Side-chain changes in an antibody Fv directed at an FCP1 homology domain

A protein surface that mixes exposed hydrocarbon with charged groups poses a double problem: a binder must cover the nonpolar parts without stripping water from charges it cannot pair. The site examined here, on the FCP1 homology domain-containing protein of Selenomonas ruminantium, was of this kind, with leucines and a phenylalanine lying among basic and acidic residues. All structures and outcomes described here were computed predictions, and none came from an assay.

Target sequence: MKVIFLDVDGVLNSAQDGYSIRLKTDSHLKLLQYIVKETGAKIVLSSSWRIGFTPASKNLLARFKEYGLELMDCTPELSSVCRGDEIRKWLNDTECIVENFVILDDEANMAEFTEKNLVQTDTNVGLQEKEATKCIKMLNA

Starting Fv: VH: QVQLQESGAELVRPGASVKLSCKASGYIFTNSAINWVKQRPGQGLEWIGNIDPKDGDTNYNQKFKDKATLTVDKSSNTAYIQLSSPTSEDSAVYYCTRLTIVKSYWGQGTTLTVSA VL: DIQLTQSPALMSASPGEKVTMTCSASSSVLFIYWYQQKPRSSPKPWIYLTSNLRSGVPARFSGSGSGTSYSLTISSMEAEDAATYYCQQDDDDPWTFGGGTKLELK

Modelled complex:
């Protein structure tokens, strides 16, 4: 399978929209939908939005349903580590055969995955067409 | 690996208060509420309530408000349910559960038997 | 409180038959969760967020629906599928469960 490890802040929202917990900027969701359509990738949430059952998490689920997007899973919650460590644990624990994956995130450090798997967004504007194109190329390689 | 390990089966006399436990591992205990669910023999599932381990805040199903008390011990990653003045109607399997944004995780259940 | 009504309460199916059971909500919910329970066992999470299969759930299972109307389908009945199935909502407190559909092998 192909996997997108997805952050939310700085990807599906941005500084430009005030890091909207309603995810009010449609273009980010449309681009994520396009990536999934072109690749068949499954989405694993790596964001702090995976923690708890909050208004933000419910908004994420509602917006995903609106675009026909599905969350397959979340990365595990580990103390005092970077997001790359949580992604590594998910990859090690999964029973699925992961052929390709990308990390779609505005943060720079994803441990050993930074060079080969990170598609870094600009937190000021969020997910743009250039990152979507890069995700599709990496997932279909 | 997320695990919720519940305490062993209990046999109690009517009126003798009982406290059941649920030890959590494989995730950060203070990040998710622990929910409790009751199932009587041959019956469906009833939500008792939940507790937020971060601050001890509780929400109860009104049916169980005067029966159940939910607590946590953050130092041992353990949630508790205490049943006051048990009767034969409290004889059931008690499950602890954790819900993430996508999935639920369940303990194995604790069978409580209240002798007649 | 959001009431969940499961239909039918009891059904049977022969091996190879298609099985469909329903869960009806008293008001609109975003998602339904499904659990499989066999005698003397804990409920097993089966389907999450309406349509996603838990790890180890056979591909013959599917979930669908929206709003107030949801269903679980088995495309081809197997003997091991005989169990009671519960639906659940967590849109609003209290959490509520359906009364269950008991599926028996014919």
């Amino acid at each position: 399978m192909k996997v997108i490890f997805l952050d939310v802040d700085g990807v599906l929202n941005s500084a430009q929209d005030g890091y909207s917990i309603r995810l009010k900027t449609d273009s980010h969701l449309k681009l994520l939908q396009y990536i999934v359509k072109e690749t068949g990738a499954k989405i694993v949430l790596s964001s702090s939005w995976r923690i708890g059952f909050t208004p933000a998490s419910k908004n994420l689920l509602a917006r995903f349903k609106e675009y026909g997007l599905e969350l397959m899973d979340c990365t595990p919650e580990l103390s005092s580590v970077c997001r790359g460590d949580e992604i590594r644990k998910w990859l090690n624990d999964t029973e699925c055969i992961v052929e390709n994956f990308v990390i779609l995130d505005d943060e720079a450090n994803m441990a050993e995955f930074t060079e080969k798997n990170l598609v870094q967004t600009d937190t000021n504007v969020g997910l743009q067409e250039k990152e979507a194109t890069k995700c599709i190329k990496m997932l279909n390689a | 690996q997320v695990q919720l390990q519940e305490s062993g089966a209990e046999l109690v006399r009517p009126g003798a208060s009982v406290k059941l436990s649920c030890k959590a591992s494989g995730y950060i205990f203070t990040n998710s509420a622990i929910n409790w669910v009751k199932q009587r023999p041959g019956q469906g599932l009833e939500w008792i309530g939940n507790i937020d381990p971060k601050d001890g805040d509780t929400n109860y199903n009104q049916k169980f408000k005067d029966k159940a008390t939910l607590t946590v011990d953050k130092s041992s990653n353990t949630a508790y349910i205490q049943l006051s003045s048990p009767t034969s109607e409290d004889s059931a399997v008690y499950y602890c559960t954790r819900l993430t944004i996508v999935k639920s995780y369940w303990g194995q259940g604790t069978t409580l038997t209240v002798s007649a | 409180d959001i009431q969940l009504t499961q239909s039918p309460a009891l059904m049977s199916a022969s091996p190879g038959e298609k099985v469909t059971m329903t869960c009806s909500a008293s008001s609109s919910v975003l998602f339904i969760y499904w659990y499989q329970q066999k005698p003397r066992s804990s409920p097993k999470p089966w389907i999450y967020l309406t349509s996603n299969l838990r790890s180890g759930v056979p591909a013959r299972f599917s979930g669908s629906g929206s709003g107030t109307s949801y269903s679980l389908t088995i495309s081809s009945m197997e003997a091991e599928d005989a169990a009671t199935y519960y639906c659940q909502q967590d849109d609003d407190d209290p959490w509520t469960f359906g009364g269950g559909t008991k599926l028996e092998l014919k």

Binder residues carry the label VH or VL, and unlabelled residues belong to the target. Numbering is sequential along each chain and follows no antibody convention.

In the starting model, CDR-H3 set VH Ile101 against Leu45, Arg50, Ser57, Leu61 and Leu71, while VH Val102 met Leu71 and Cys74. VH Leu99 and VL Asp90 lay against Phe53, and CDR-L1 rested on the helix bearing Leu61, Ala62 and Lys65. Salt bridges joined VH Arg98 to Glu77 and VH Lys103 to Asp73. Each step was made on, and compared with, the best design up to that point, called the parent.

Step 1, VH Ile101His + VL Asp90Ser, came out far behind in the prediction. The histidine formed a hydrogen bond to the backbone of Arg50 and reached Phe53, but it gave up the isoleucine's contacts with Leu45 and Leu71. In CDR-L3, the serine only grazed Phe53 and Lys58. A polar ring probably suited the leucine-lined pocket poorly, although the effects of the two changes could not be separated. The starting design remained the parent.

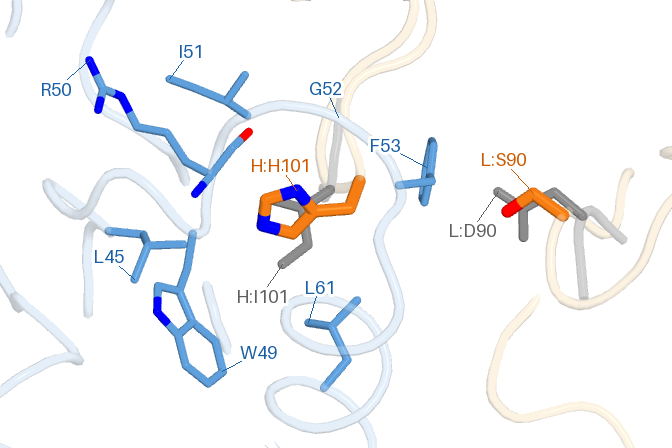
VH Ile101His + VL Asp90Ser near Leu45, Arg50, Phe53 and Leu61, with old side chains in gray, new ones in orange and target residues in blue. Only one of the repeated predictions is pictured each time, with dashes for its possible hydrogen bonds; the description keeps to bonds found in a majority of the models.

Step 2 combined VH Leu99Ile + VL Phe31Asn, and the prediction placed it about level with the parent. The isoleucine kept only a marginal contact with Phe53. The asparagine merely brushed Lys65, where the phenylalanine had covered both Leu61 and Lys65. Neighbouring VL Leu30 picked up Leu61, which may have offset some of the loss. Neither change was kept.

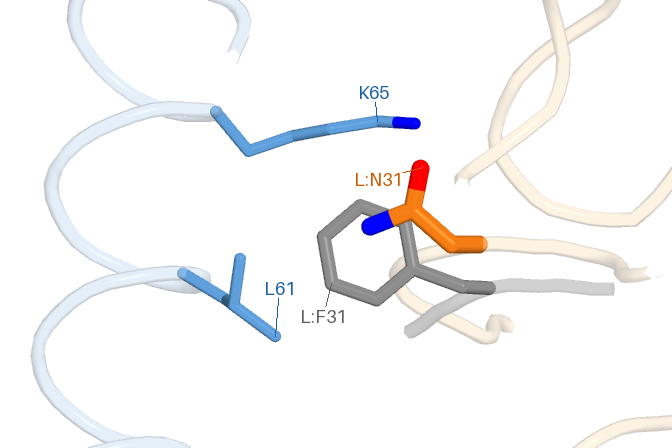
VL Phe31Asn beside Leu61 and Lys65 of the target.

In step 3, VH Ile101Met + VL Asp91Glu came out ahead in the prediction and became the parent. The methionine retained Leu45, Arg50, Ser57 and Leu61, and it exchanged Leu71 for Phe53 and Cys74. VL Asp91 had been in slight contact with Lys58, whereas the glutamate had no lasting partner. Elsewhere, VH Ile28 gained Leu78. A long, flexible, nonpolar side chain plausibly fitted the pocket better than a branched one, but the gain belonged to the pair of changes.

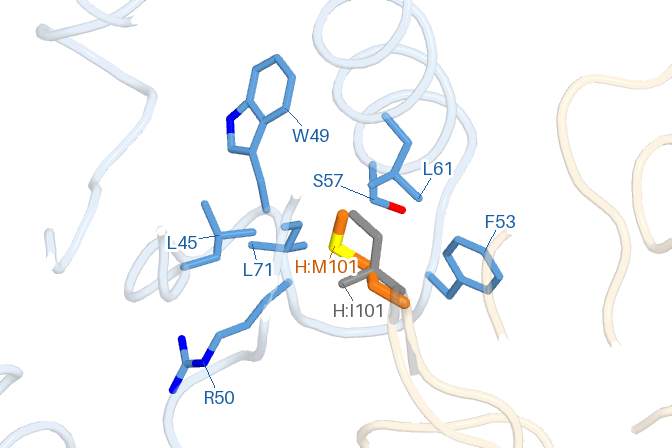
VH Ile101Met among Leu45, Arg50, Phe53, Ser57, Leu61 and Leu71.

Step 4 introduced VH Leu99Gln + VL Phe31Tyr, which moved the design ahead in the prediction. The tyrosine preserved the ring's contacts with Leu61 and Lys65 and added a hydrogen bond to the backbone of Leu61. The glutamine lost the leucine's hold on Phe53. Around them, VL Leu30 settled against Lys65, VL Tyr48 met Met72 and VL Ser51 formed a hydrogen bond with Glu70, while VH Val102 parted from Asp73. Closer seating of VL may have outweighed the losses in CDR-H3, though neither change was tested alone. Both were carried forward.

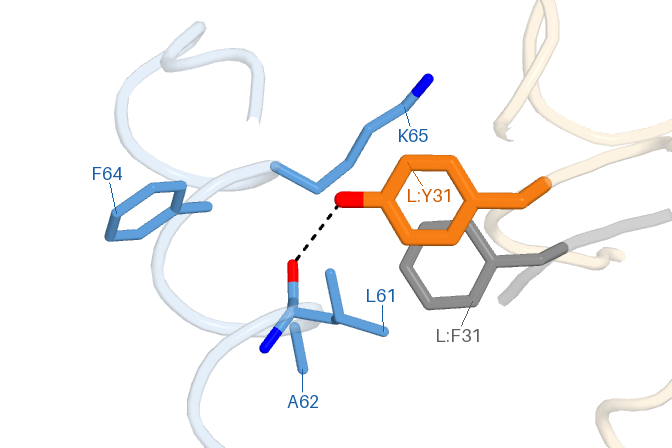
VL Phe31Tyr with Leu61, Ala62, Phe64 and Lys65.

Step 5 was the single change VL Asp90Phe, and it came out ahead of the parent in the prediction. By this stage the aspartate made only glancing contact with Phe53. The phenylalanine lay against that ring, and a backbone hydrogen bond linked it to Lys58. An aromatic partner probably served Phe53 better than a carboxylate, which is costly to remove from water. VH Gln99, VH Thr100 and VH Val102 also gained contacts with Phe53, Gly52 and Asp73, respectively, while CDR-H1 lost contacts with Gly52, Glu77 and Leu78. This design became the parent.

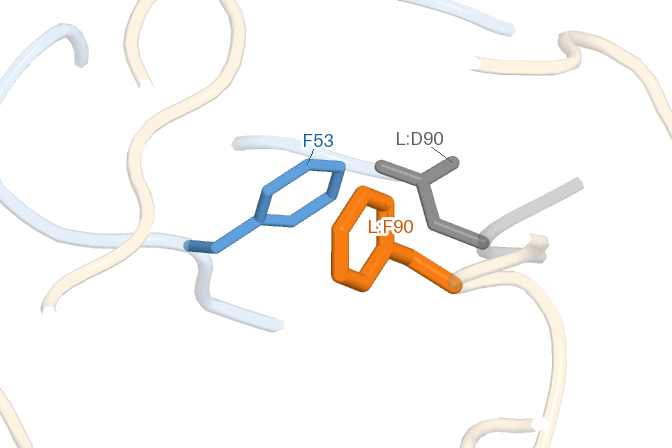
VL Asp90Phe next to Phe53 of the target.

With VH Ser32Arg + VL Leu30Ile, step 6 fell far behind in the prediction and was discarded. In the parent, the serine had just reached Gly52, and the leucine had rested on Ala62 and Lys65. The variant could not be placed reliably on the target, so no new contacts could explain the result. A bulky arginine may have crowded the Gly52 loop, or the branching of isoleucine may have fitted the helix poorly.

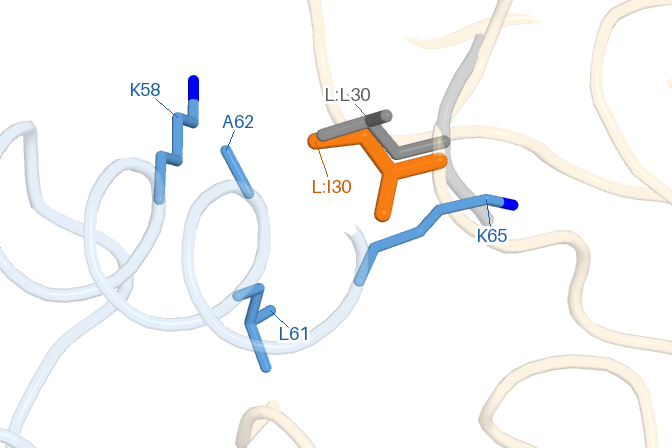
VL Leu30Ile with Lys58, Leu61, Ala62 and Lys65.

Step 7, VL Arg54Gln, left the prediction essentially unchanged. Neither side chain at this CDR-L2 position engaged the target consistently, so the positive charge appeared to matter little. The hydrogen bond from adjacent VL Ser55 to Glu95 disappeared without evident cost. The parent was retained.

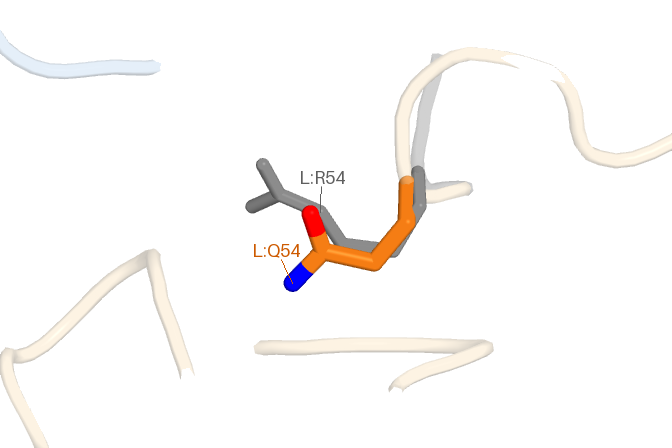
VL Arg54Gln, with no target residue near enough to be drawn.

In step 8, VH Asn31Arg came out roughly even with the parent in the prediction and was not adopted. The arginine lay against Ile51, as the asparagine had, and its charge found no salt bridge with nearby Glu77. The bond between VL Ser55 and Glu95 was again lost, which further suggested that it contributed little.

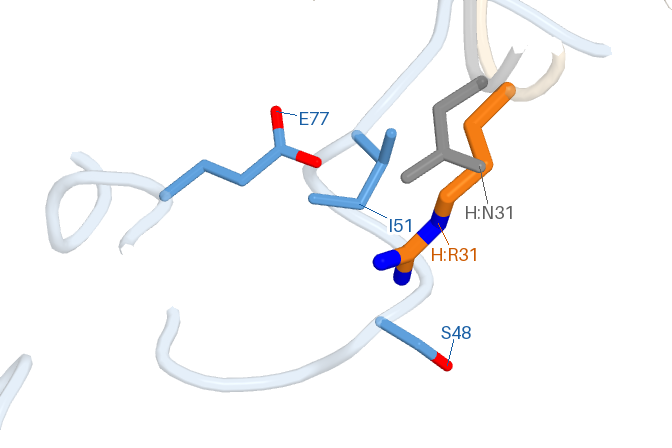
VH Asn31Arg near Ser48, Ile51 and Glu77.

Step 9 made the change VH Thr100Asn, which put the design behind in the prediction. The threonine had sat closely on Gly52, whereas the asparagine skimmed Arg50, Gly52, Phe53, Cys74 and Glu77 without settling on any. The backbone hydrogen bond between VL Phe90 and Lys58 was also lost. A hydrogen bond from VH Asn31 to Glu77 and a salt bridge from VH Lys103 to Asp73 appeared but did not compensate. The compact threonine seemed to fit this loop better, and it stayed.

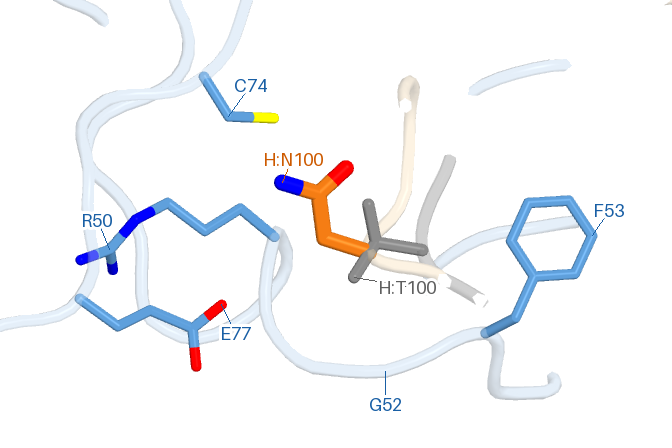
VH Thr100Asn amid Arg50, Gly52, Phe53, Cys74 and Glu77.

Step 10 paired VH Met101Leu + VL Glu91Asp and came out behind in the prediction. The leucine kept Phe53, Ser57 and Leu61 and added Arg50, but it did not reach Leu60 or Leu71, which the methionine touched in this parent. The restored aspartate made a backbone hydrogen bond with Lys58, which the glutamate had only grazed. VL Tyr33 and VL Trp95 gained Phe53, but VL Tyr31 and VL Phe90 lost their hydrogen bonds and VH Thr100 left Gly52. The shorter reach of leucine was a likely cause, although, as in step 3, the two positions had changed together. The parent stood.

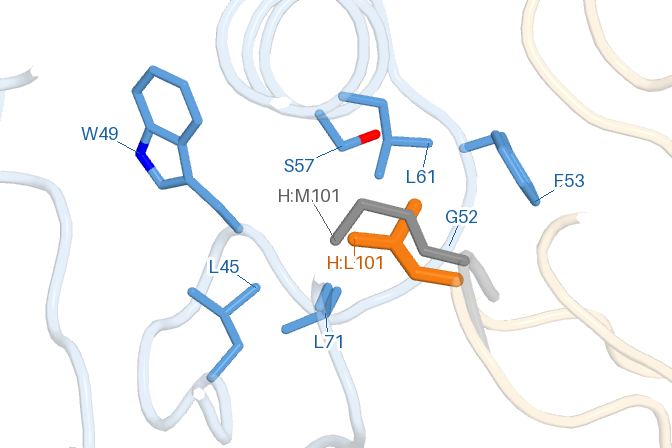
VH Met101Leu surrounded by Leu45, Trp49, Phe53, Ser57, Leu61 and Leu71.

In step 11, VL Leu30Thr ended far behind the parent in the prediction. The leucine had covered Ala62 and Lys65, but the shorter, more polar threonine scarcely reached Lys65. The hydrogen bond from VL Tyr31 to Leu61 was lost too, as were the contacts of VH Met101 with Leu60 and of VH Val102 with Leu71. The leucine, which was retained, thus appeared to help seat both chains. Threonine and isoleucine both branch at the beta carbon, so the same position may have contributed to the result of step 6.

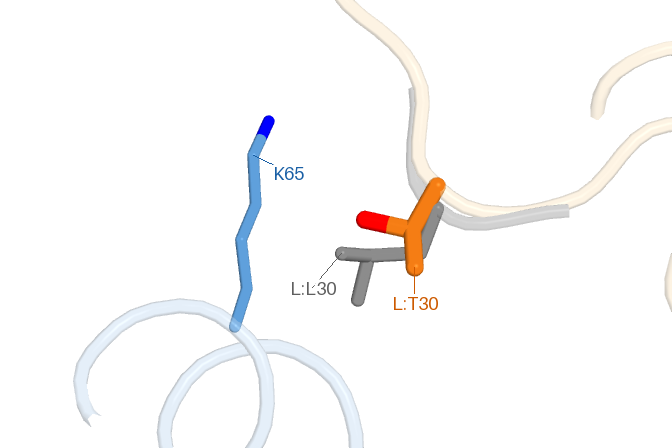
VL Leu30Thr beside Lys65, with the parent superimposed on the new pose.

Step 12, VH Ser32Gly + VL Tyr33Ile, came out behind in the prediction and was set aside. Like the serine, the glycine made only faint contact with Gly52, while the isoleucine lost the tyrosine's light touch on Phe53. VH Thr100 left Gly52, VH Met101 traded Leu60 for Leu45 and Arg50, and VH Asn31 bonded to Glu77. The direct contacts were too slight to explain the outcome, and either original residue may instead have supported the shape of CDR-H3.

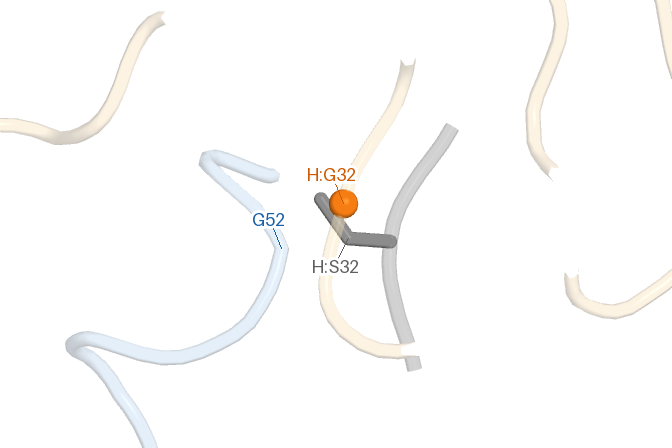
VH Ser32Gly next to Gly52 of the target.

For step 13, VH Val102Ala, the prediction placed the variant far behind. The valine had spanned Leu71, Asp73 and Cys74, and the alanine reached only Cys74. VH Thr100 lost Gly52, and a new hydrogen bond between the backbones of VH Met101 and Arg50 did not make up the difference. Removing the valine's two methyl groups probably left a gap beside Leu71. The valine was kept.

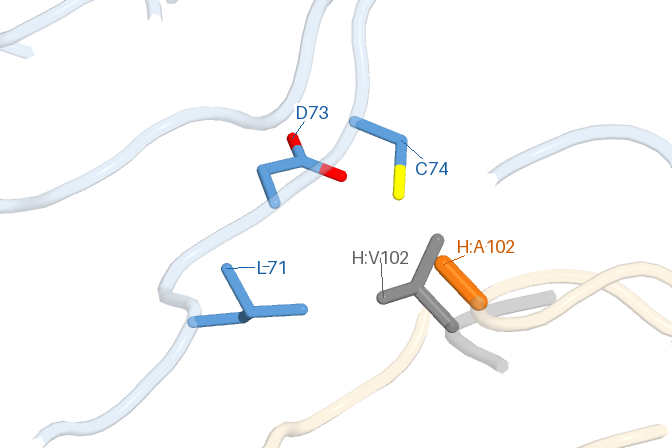
VH Val102Ala with Leu71, Asp73 and Cys74.

Step 14 joined VL Tyr33His + VL Phe90Ser, and the design dropped behind in the prediction. The histidine lacked even the tyrosine's slight contact with Phe53. The serine only brushed that ring and did not keep the backbone hydrogen bond with Lys58. VH Gln99, VH Thr100 and VL Leu49 parted from Phe53, Gly52 and Leu71, respectively, while CDR-H1 regained Glu77 and Leu78. This largely reversed the pattern of step 5 and pointed to the missing phenylalanine, though the histidine may have shared in the effect. Neither change was carried forward.

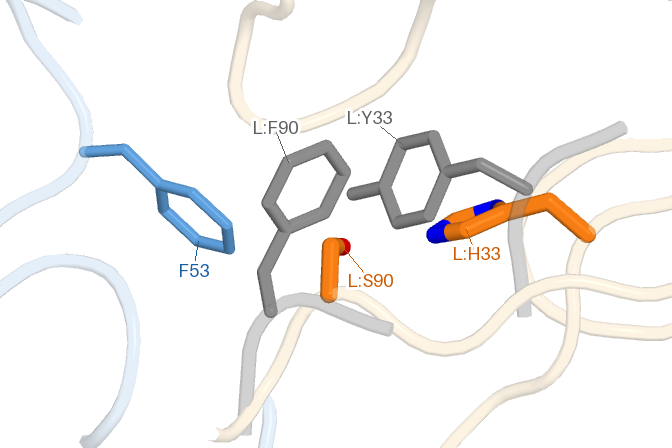
VL Tyr33His + VL Phe90Ser around Phe53.

In step 15, VH Gly26Thr came out about level in the prediction. Neither residue at this CDR-H1 position made a persistent contact with the target, so the added side chain apparently had nothing to engage or obstruct. The parent was unchanged.

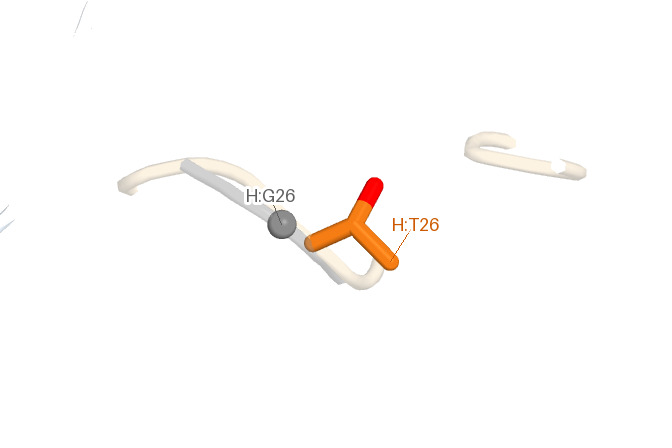
VH Gly26Thr, with no target residue close enough to appear.

The best design overall was the one from step 5, which came out far ahead of the starting Fv in the prediction and had a confidently modelled interface. It carried VH Leu99Gln + VH Ile101Met + VL Phe31Tyr + VL Asp90Phe + VL Asp91Glu.

Final Fv: VH: QVQLQESGAELVRPGASVKLSCKASGYIFTNSAINWVKQRPGQGLEWIGNIDPKDGDTNYNQKFKDKATLTVDKSSNTAYIQLSSPTSEDSAVYYCTRQTMVKSYWGQGTTLTVSA VL: DIQLTQSPALMSASPGEKVTMTCSASSSVLYIYWYQQKPRSSPKPWIYLTSNLRSGVPARFSGSGSGTSYSLTISSMEAEDAATYYCQQFEDDPWTFGGGTKLELK

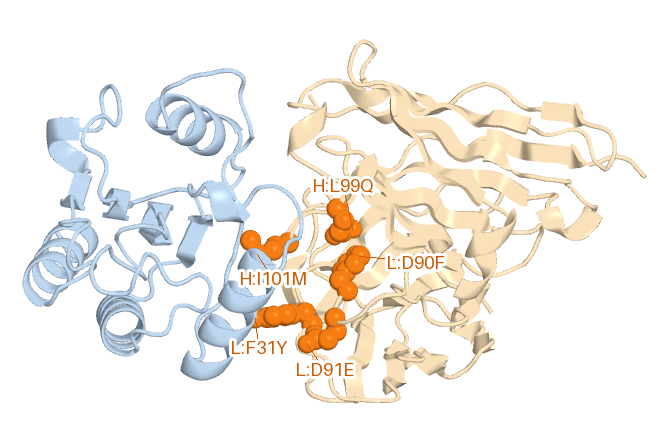
The whole final complex, with the target in pale blue, the binder in pale orange and the side chains that differ from the start as orange spheres.

Taken together, the predictions favored close nonpolar packing over Phe53, the Leu61 helix and the region around Leu71. Single changes gave the clearest evidence: an aromatic ring at VL 90 against Phe53, a leucine at VL 30 across Ala62 and Lys65, and the bulk of valine at VH 102 against Leu71 and Cys74. They also favored threonine over asparagine at VH 100, beside Gly52. Paired changes suggested, less firmly, a long, flexible methionine at VH 101 in the leucine-lined pocket and a tyrosine at VL 31, able both to cover Leu61 and to bond to its backbone.

The predictions disfavored smaller or more polar side chains at VL 30, VL 90 and VH 101, a smaller one at VH 102, and both pairs of changes that replaced VH Ser32. Added hydrogen bonds or salt bridges did not rescue variants that lost central packing. VH 26, VH 31 and VL 54 tolerated the changes tried but offered no gain in predicted binding.